A lone phenylalanine lies among the leucines, valines and charged residues of the binding site on this Archaeoglobaceae plasmid stabilization system protein. The binder is a nanobody. All structures and binding outcomes here come from computer prediction, not measurement.

Target: MNEVLLHKRVVKFLDKLDKRRKESILKVLKSLENFPLIRADIKKIGNRTYRMRTGDLRIIFDYIKDEDKIFVKLVDFRGKVYKKM

Starting nanobody: QVQLQESGGGLVQAGGSLRLSCAASGNIDRGSSMGWYRQAPGKERELVASIGYFGLTNYADSVKGRFTISRDNAKNTVYLQMNSLKPEDTAVYYCAAADFSFISSRPPRESDFDYWGQGTQVTVSS

The predicted pose of the binder on its target:
Amino acid sequence: MNEVLLHKRVVKFLDKLDKRRKESILKVLKSLENFPLIRADIKKIGNRTYRMRTGDLRIIFDYIKDEDKIFVKLVDFRGKVYKKM
Amino acid sequence: QVQLQESGGGLVQAGGSLRLSCAASGNIDRGSSMGWYRQAPGKERELVASIGYFGLTNYADSVKGRFTISRDNAKNTVYLQMNSLKPEDTAVYYCAAADFSFISSRPPRESDFDYWGQGTQVTVSS
């Protein structure tokens, strides 16, 4: 199982959301404990960087395989019809 | 920069209680995880308890049911309530903090913590 660590900007994003939405997103992020053995819309976008899409969210994370570590760098609304402010 | 200051250690009889406090300077409460480690003479430092920003806790098996970690984000302070103390709890207790928030079920590694306090002695006499 991977460690899952959230960057401070991810915490700030979550703190702006209502409790129910925040808890839902935390469950999705916690599921990365089982990466890469999870079934989700995930693409590798860099050397150790991945993008996960779920619902209206985009999640950017690094996977440090040697340490069994997931570092969640960004969570925002998907950019299909939005721009990140 | 984060600085950590422990307090509340001391000498206590077996069966007694102590409450450790760790005051953090800086922006610890905004996505940081915190924990307590201890090191007894001749032993490796070990995790006692950790608490994530969103409230996820981890405890060493040896302290489950006796110790409780909590935090007050408004005061930038983490606490360790230690009840039913035993002589084997005797150690230097260290406060630790990380720049990240842990949300996984597995306990954090010692190497995940970026900041460390100076330690406070807890001595439990029989």

Numbering runs sequentially along each chain, without an antibody scheme. Replacements are always in the nanobody and are made on the running best, initially the starting sequence.

## Design 1

Problem: In CDR3, A98 has no steady target contact, while D99 forms a salt bridge with target K8. Is predicted binding tighter or looser after A98S+D99I?

Solution: Neither, really. Neither new residue holds a contact, and binder R106 gains a salt bridge to target D68. The lost bridge to K8 appears dispensable.

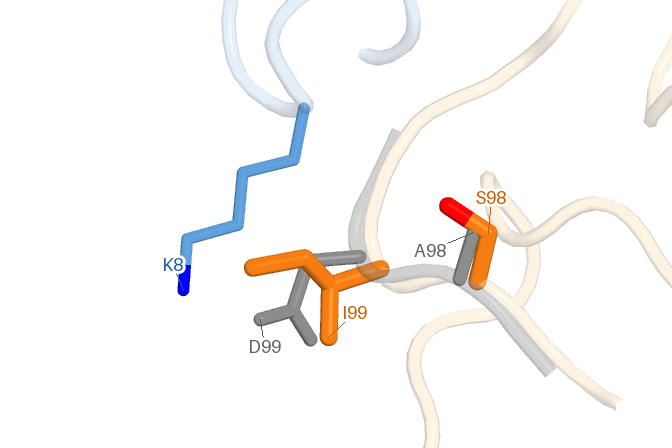
A98S+D99I near target K8, with old side chains gray, new ones orange and target residues blue. Each close-up shows one of several predicted models, with close polar atoms joined by dashes; the text goes by what most predictions agree on, which may be fewer bonds.

## Design 2

Problem: S101 makes a backbone-to-backbone hydrogen bond with target L6. Does S101Y show enhanced predicted affinity?

Solution: No, diminished. Y101 keeps the bond and adds contact with target K8 and V11. The contacts do not explain the loss, though the ring may fit awkwardly.

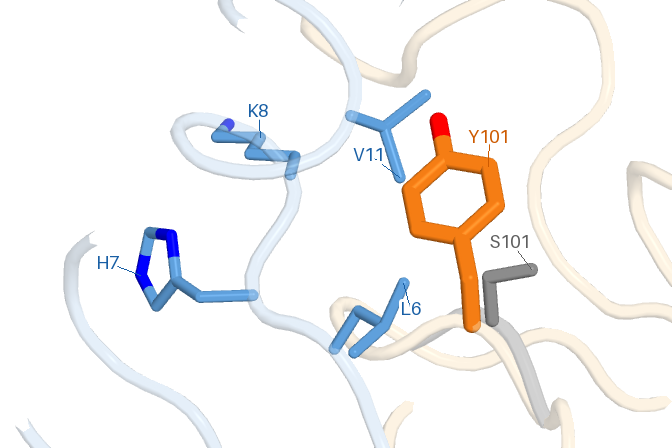
S101Y with target L6, H7, K8 and V11.

## Design 3

Problem: F100 rests against target L5, L6, H7 and F71. S104 touches target E3, V4 and E33 and hydrogen-bonds to V4's backbone. R106 bonds to target M1's backbone and touches E3, which P107 grazes. What outcome is expected from F100I+S104G+R106S+P107R?

Solution: Likely severely impaired binding, with no reliable placement of the nanobody. Losing the ring or loosening the loop could be responsible, but the replacements cannot be separated.

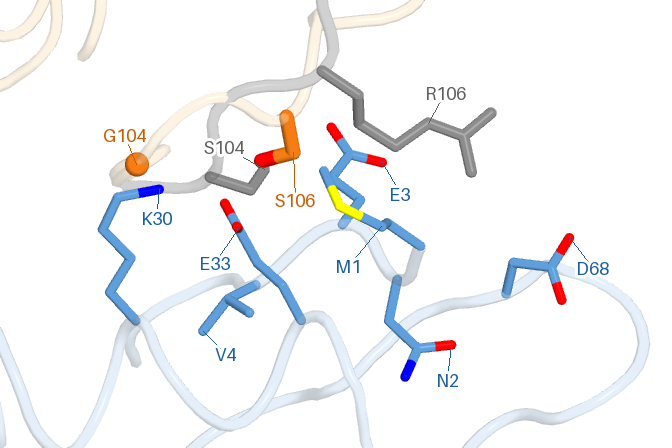
R106S and S104G with target M1, E3, V4, E33 and D68.

## Design 4

Problem: S101 and I103 pair with the backbone of target L6 and V4, and I103 nestles among target V4, L6, L29 and K30. S104 bonds to V4, and S105 to target K30 and E33. What does S101V+I103F+S104H+S105Y do to modelled binding?

Solution: It greatly impairs it, leaving the docking uncertain. Together, the larger side chains probably crowd a stretch that lies close along the target's strand.

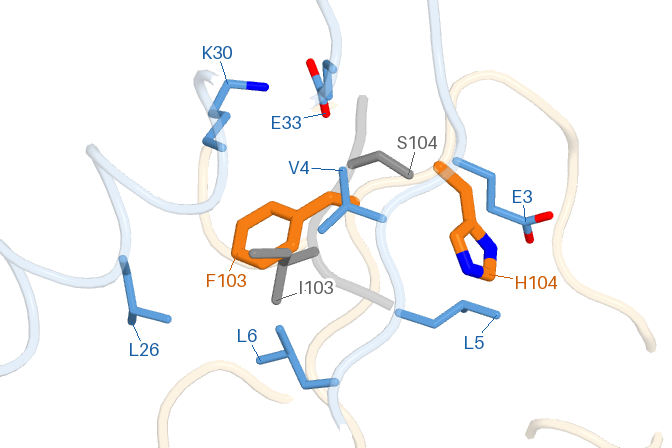
I103F and S104H with target V4, L6, L26, K30 and E33.

## Design 5

Problem: S105 hydrogen-bonds to target K30 and E33. Does S105R raise predicted binding?

Solution: It doesn't; binding is about flat. R105 keeps a backbone bond to E33, forms a salt bridge with it and reaches target M1, but loses K30. The exchange seems roughly even.

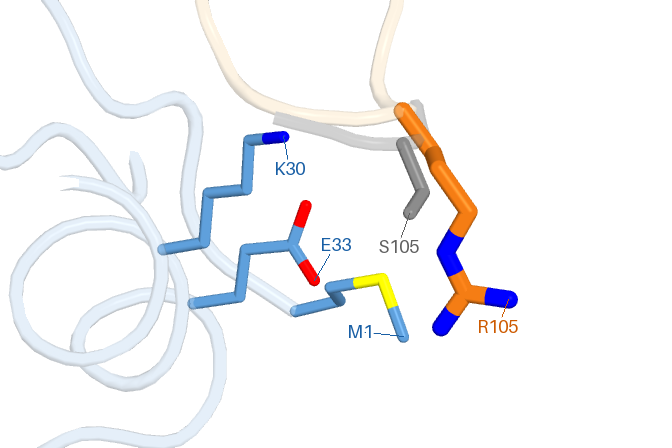
S105R with target M1, K30 and E33.

## Design 6

Problem: S32, in CDR1, only brushes target K8. Is computed binding tighter or looser after S32L?

Solution: Tighter, and this becomes the running best. L32 makes no steady target contact. Binder D29 gains a salt bridge to target K12, but that also appears in design 5 without benefit, so the contacts leave the gain unexplained.

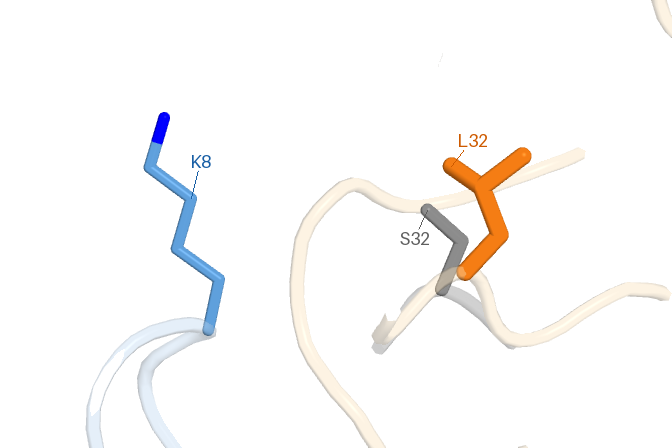
S32L beside target K8.

## Design 7

Problem: F54, in CDR2, sits against target L6, V11, L14, K22 and L26. Does F54V show enhanced predicted affinity over the running best?

Solution: No, diminished. V54 just grazes L26, although binder Y53 picks up L14 and L26. Valine is probably too short to cover this hydrophobic patch.

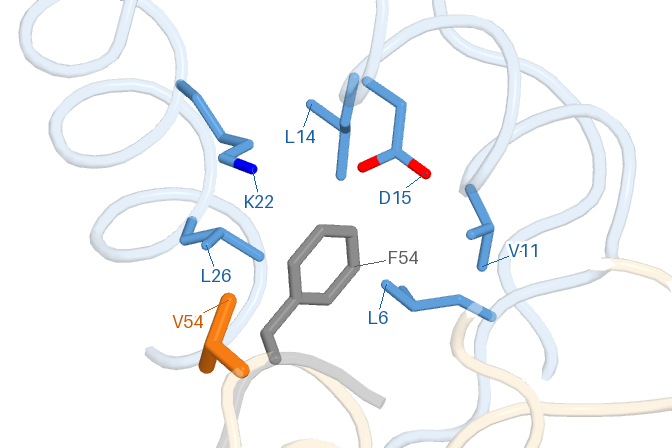
F54V with target L6, V11, L14, K22 and L26.

## Design 8

Problem: Y53 leans on target V11 and D15 and hydrogen-bonds to D15. How is Y53N expected to bind?

Solution: Likely less well. N53 scarcely reaches either residue. Tyrosine seems to suit this spot by offering a ring to the valine and a hydroxyl to the aspartate.

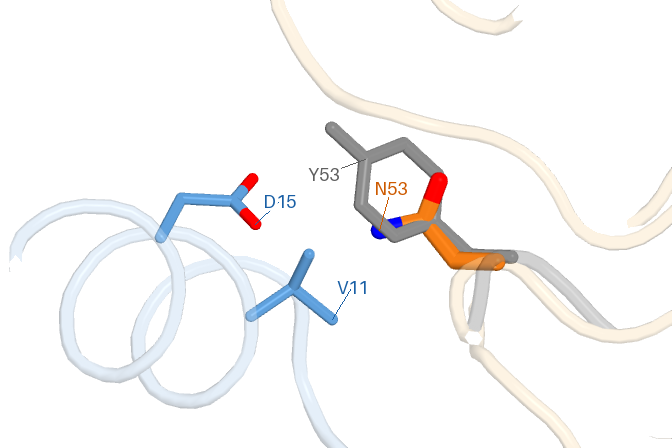
Y53N with target V11 and D15.

## Design 9

Problem: Binder D29 touches target K8 and forms salt bridges with K8 and K12. What does D29N do to predicted binding?

Solution: It leaves it about unchanged. N29 still touches K8 but loses the bridges, which may be worth little because water competes for surface charges.

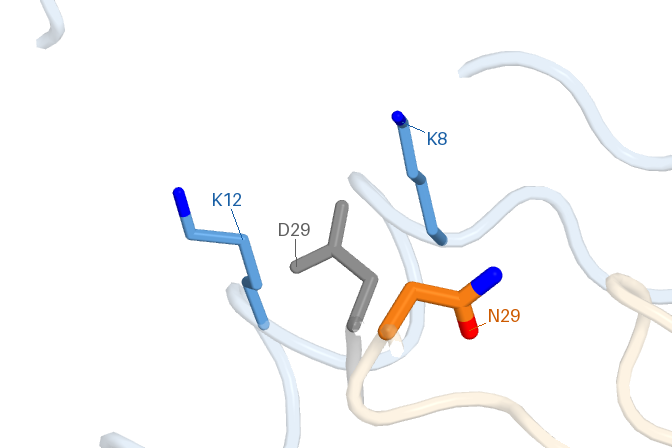
D29N with target K8 and K12.

## Design 10

Problem: Y53 contacts target V11 and D15, F102 target L5, and I103 target V4, L6, L29 and K30. R109 forms a salt bridge with target E3 and bonds to target E67's backbone. Does Y53D+F102W+I103Q+R109K raise modelled binding?

Solution: It doesn't; it lowers it. D53 loses D15, W102 hardly meets L5, and K109 loses the bridge. Q103 keeps its backbone pairing but puts a polar group beside target L6 and L26. Any of these could contribute.

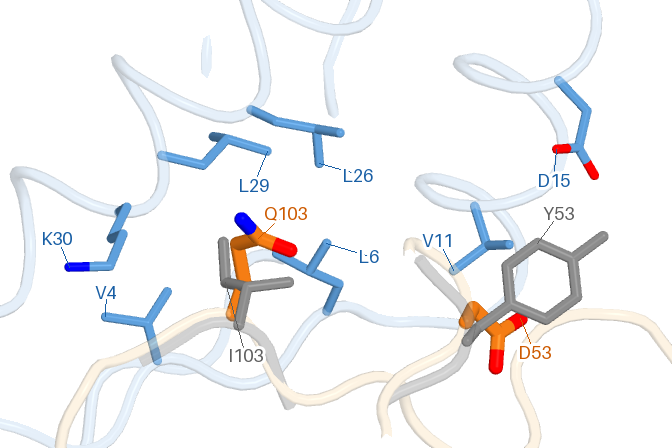
I103Q and Y53D with target V4, L6, V11, D15 and L26.

## Design 11

Problem: In the running best, binder R30 forms a salt bridge with target D15, D99 skims target K8, F100 touches target L5 and F71, and S111 has no steady contact. Is predicted binding tighter or looser after R30S+D99L+F100W+S111D?

Solution: Tighter, and all four replacements enter the running best. W100 spans target L5, L6, H7 and F71, and D111 forms a salt bridge with target K69. S30 gives up D15, and L99 holds no contact. The broader ring and new charge pair may help, but neither is tested alone.

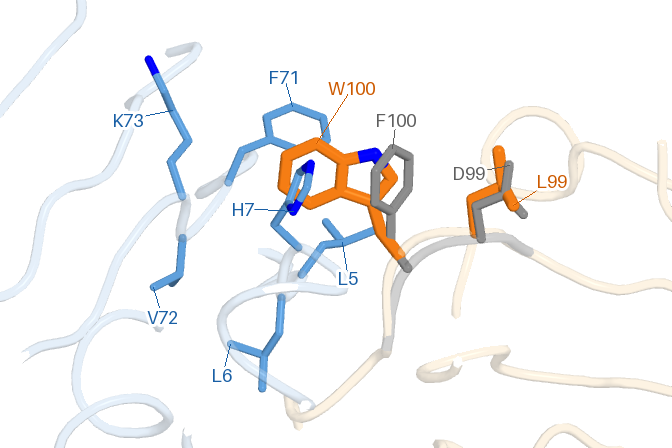
F100W and D99L with target L5, L6, H7 and F71.

## Design 12

Problem: F102 lies against target L5. Does F102L show enhanced computed affinity?

Solution: No, diminished. L102 touches target E3 and L5, but binder S104 loses its hydrogen bond to target V4, and F54 loses target L6. Leucine's shape may shift the loop.

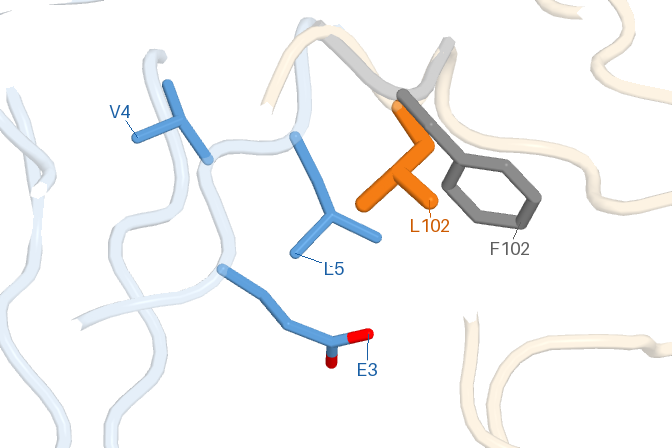
F102L with target E3, V4 and L5.

## Design 13

Problem: Y53 still touches target V11 and bonds to D15. What outcome is expected from Y53D alone?

Solution: Likely impaired binding. D53 keeps V11 and gains a salt bridge with target K8, but loses D15. As with asparagine, a short polar side chain seems a poor substitute for the ring.

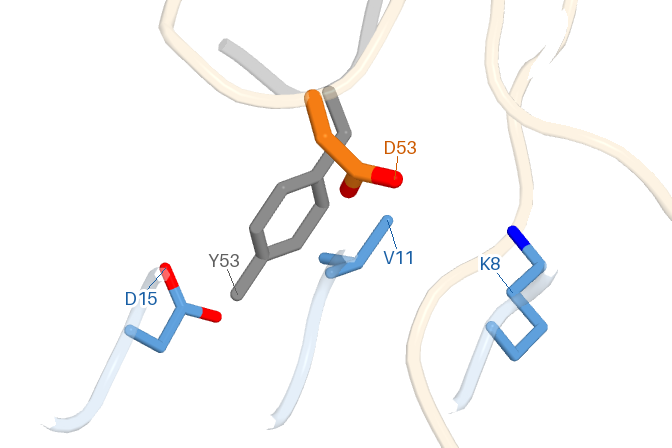
Y53D with target K8, V11 and D15.

## Design 14

Problem: W100 covers target L5, L6, H7 and F71, while S105 bonds to target K30 and E33. What does W100N+S105W do to predicted binding?

Solution: It sharply impairs it, and no dependable arrangement emerges. Asparagine may leave the hydrophobic surface bare, or tryptophan may crowd the target's helix.

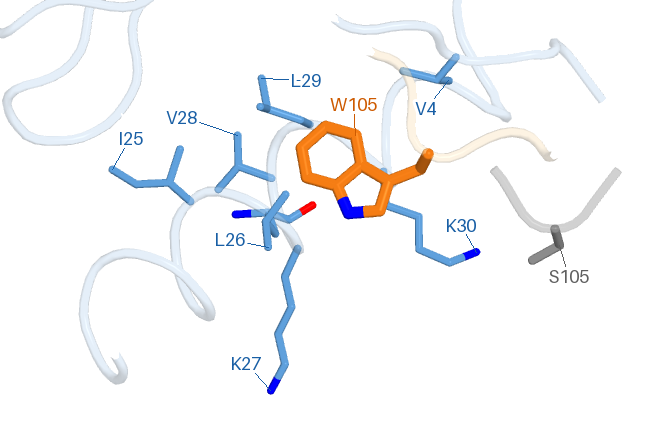
S105W laid onto the earlier design's pose, with target V4, L26, L29 and K30.

## Design 15

Problem: Binder D29 and D112 form salt bridges with target K8 and K69, respectively. S101 pairs with target L6, and R109 bonds to target E3 and E67. Does D29Q+S101I+R109N+D112N raise predicted binding?

Solution: It doesn't; it lowers it drastically, with no trustworthy pose. Design 9 suggests D29's charge is expendable, so suspicion falls more on the CDR3 replacements.

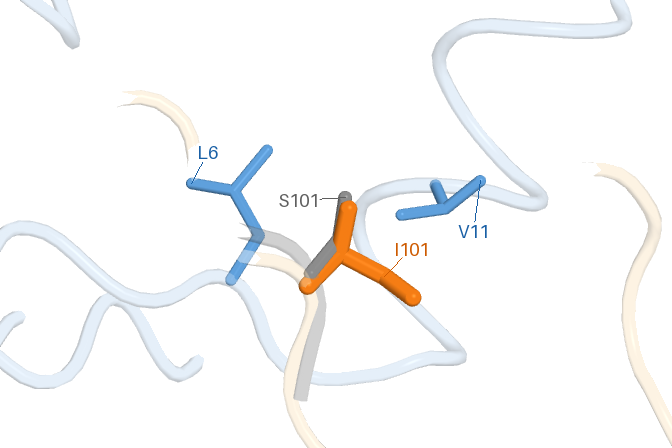
S101I with target L6 and V11.

## Design 16

Problem: S104 sits against target E3, V4 and E33 and bonds to V4's backbone. Is modelled binding tighter or looser after S104F?

Solution: Far looser, and the complex cannot be placed with confidence. A ring probably has no room here. Glycine and histidine also appear only in much poorer designs, consistent with a need for both small size and a hydroxyl.

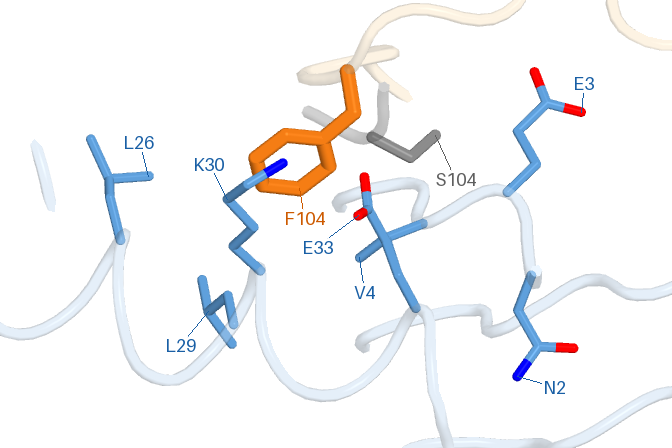
S104F with target E3, V4, K30 and E33.

## Design 17

Problem: S101 pairs with target L6's backbone, and F102 touches target L5. Does S101L+F102I show enhanced predicted affinity?

Solution: Yes, enhanced, and both are kept. L101 preserves the pairing and adds side-chain contact with target L6 and V11, while I102 retains L5. Binder L32 now reaches target K8 and V11, though F54 loses L6 and L26. Leucine may fit where tyrosine does not, and isoleucine may favor a strand shape, but their contributions cannot be separated.

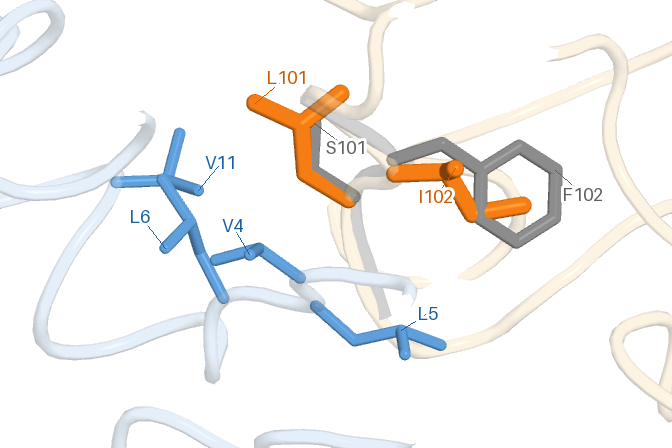
S101L+F102I with target V4, L5, L6 and V11.

## What the target wants

The overall best is design 17, carrying R30S+S32L+D99L+F100W+S101L+F102I+S111D. It is predicted to bind far better than the start, with a confidently modelled interface.

Sequence: QVQLQESGGGLVQAGGSLRLSCAASGNIDSGLSMGWYRQAPGKERELVASIGYFGLTNYADSVKGRFTISRDNAKNTVYLQMNSLKPEDTAVYYCAAALWLIISSRPPREDDFDYWGQGTQVTVSS

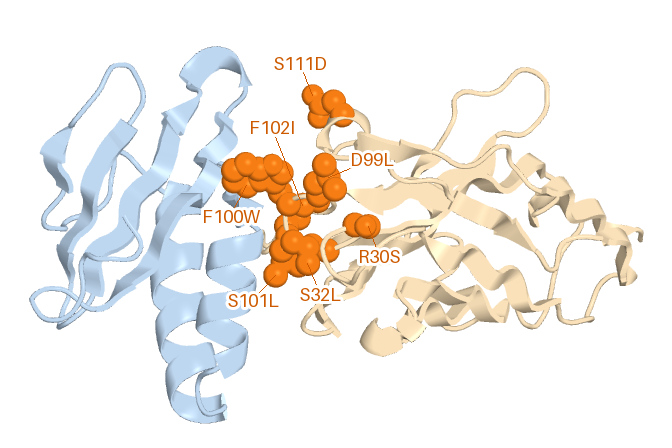
The whole final complex, with the target pale blue, the binder pale orange and side chains that differ from the start as orange spheres.

The predictions favor a CDR3 that pairs its backbone with target V4 and L6 through binder positions 103 and 101. They favor a large aromatic at 100 over target L5, H7 and F71, leucine at 101 together with isoleucine at 102, isoleucine at 103 and serine at 104. Against the target's helices, they favor Y53 and F54, supported by leucine at binder position 32.

Binder R109, D111 and D112 meet target E3 and K69 in the best model, though their individual worth is untested. The charges at binder 29 and 99 look optional, and 105 accepts serine or arginine.

The predictions argue against shrinking the CDR2 rings, bulk at 104, and tyrosine at 101 or leucine at 102 as lone replacements. They also discourage giving up close hydrophobic fit for a surface salt bridge.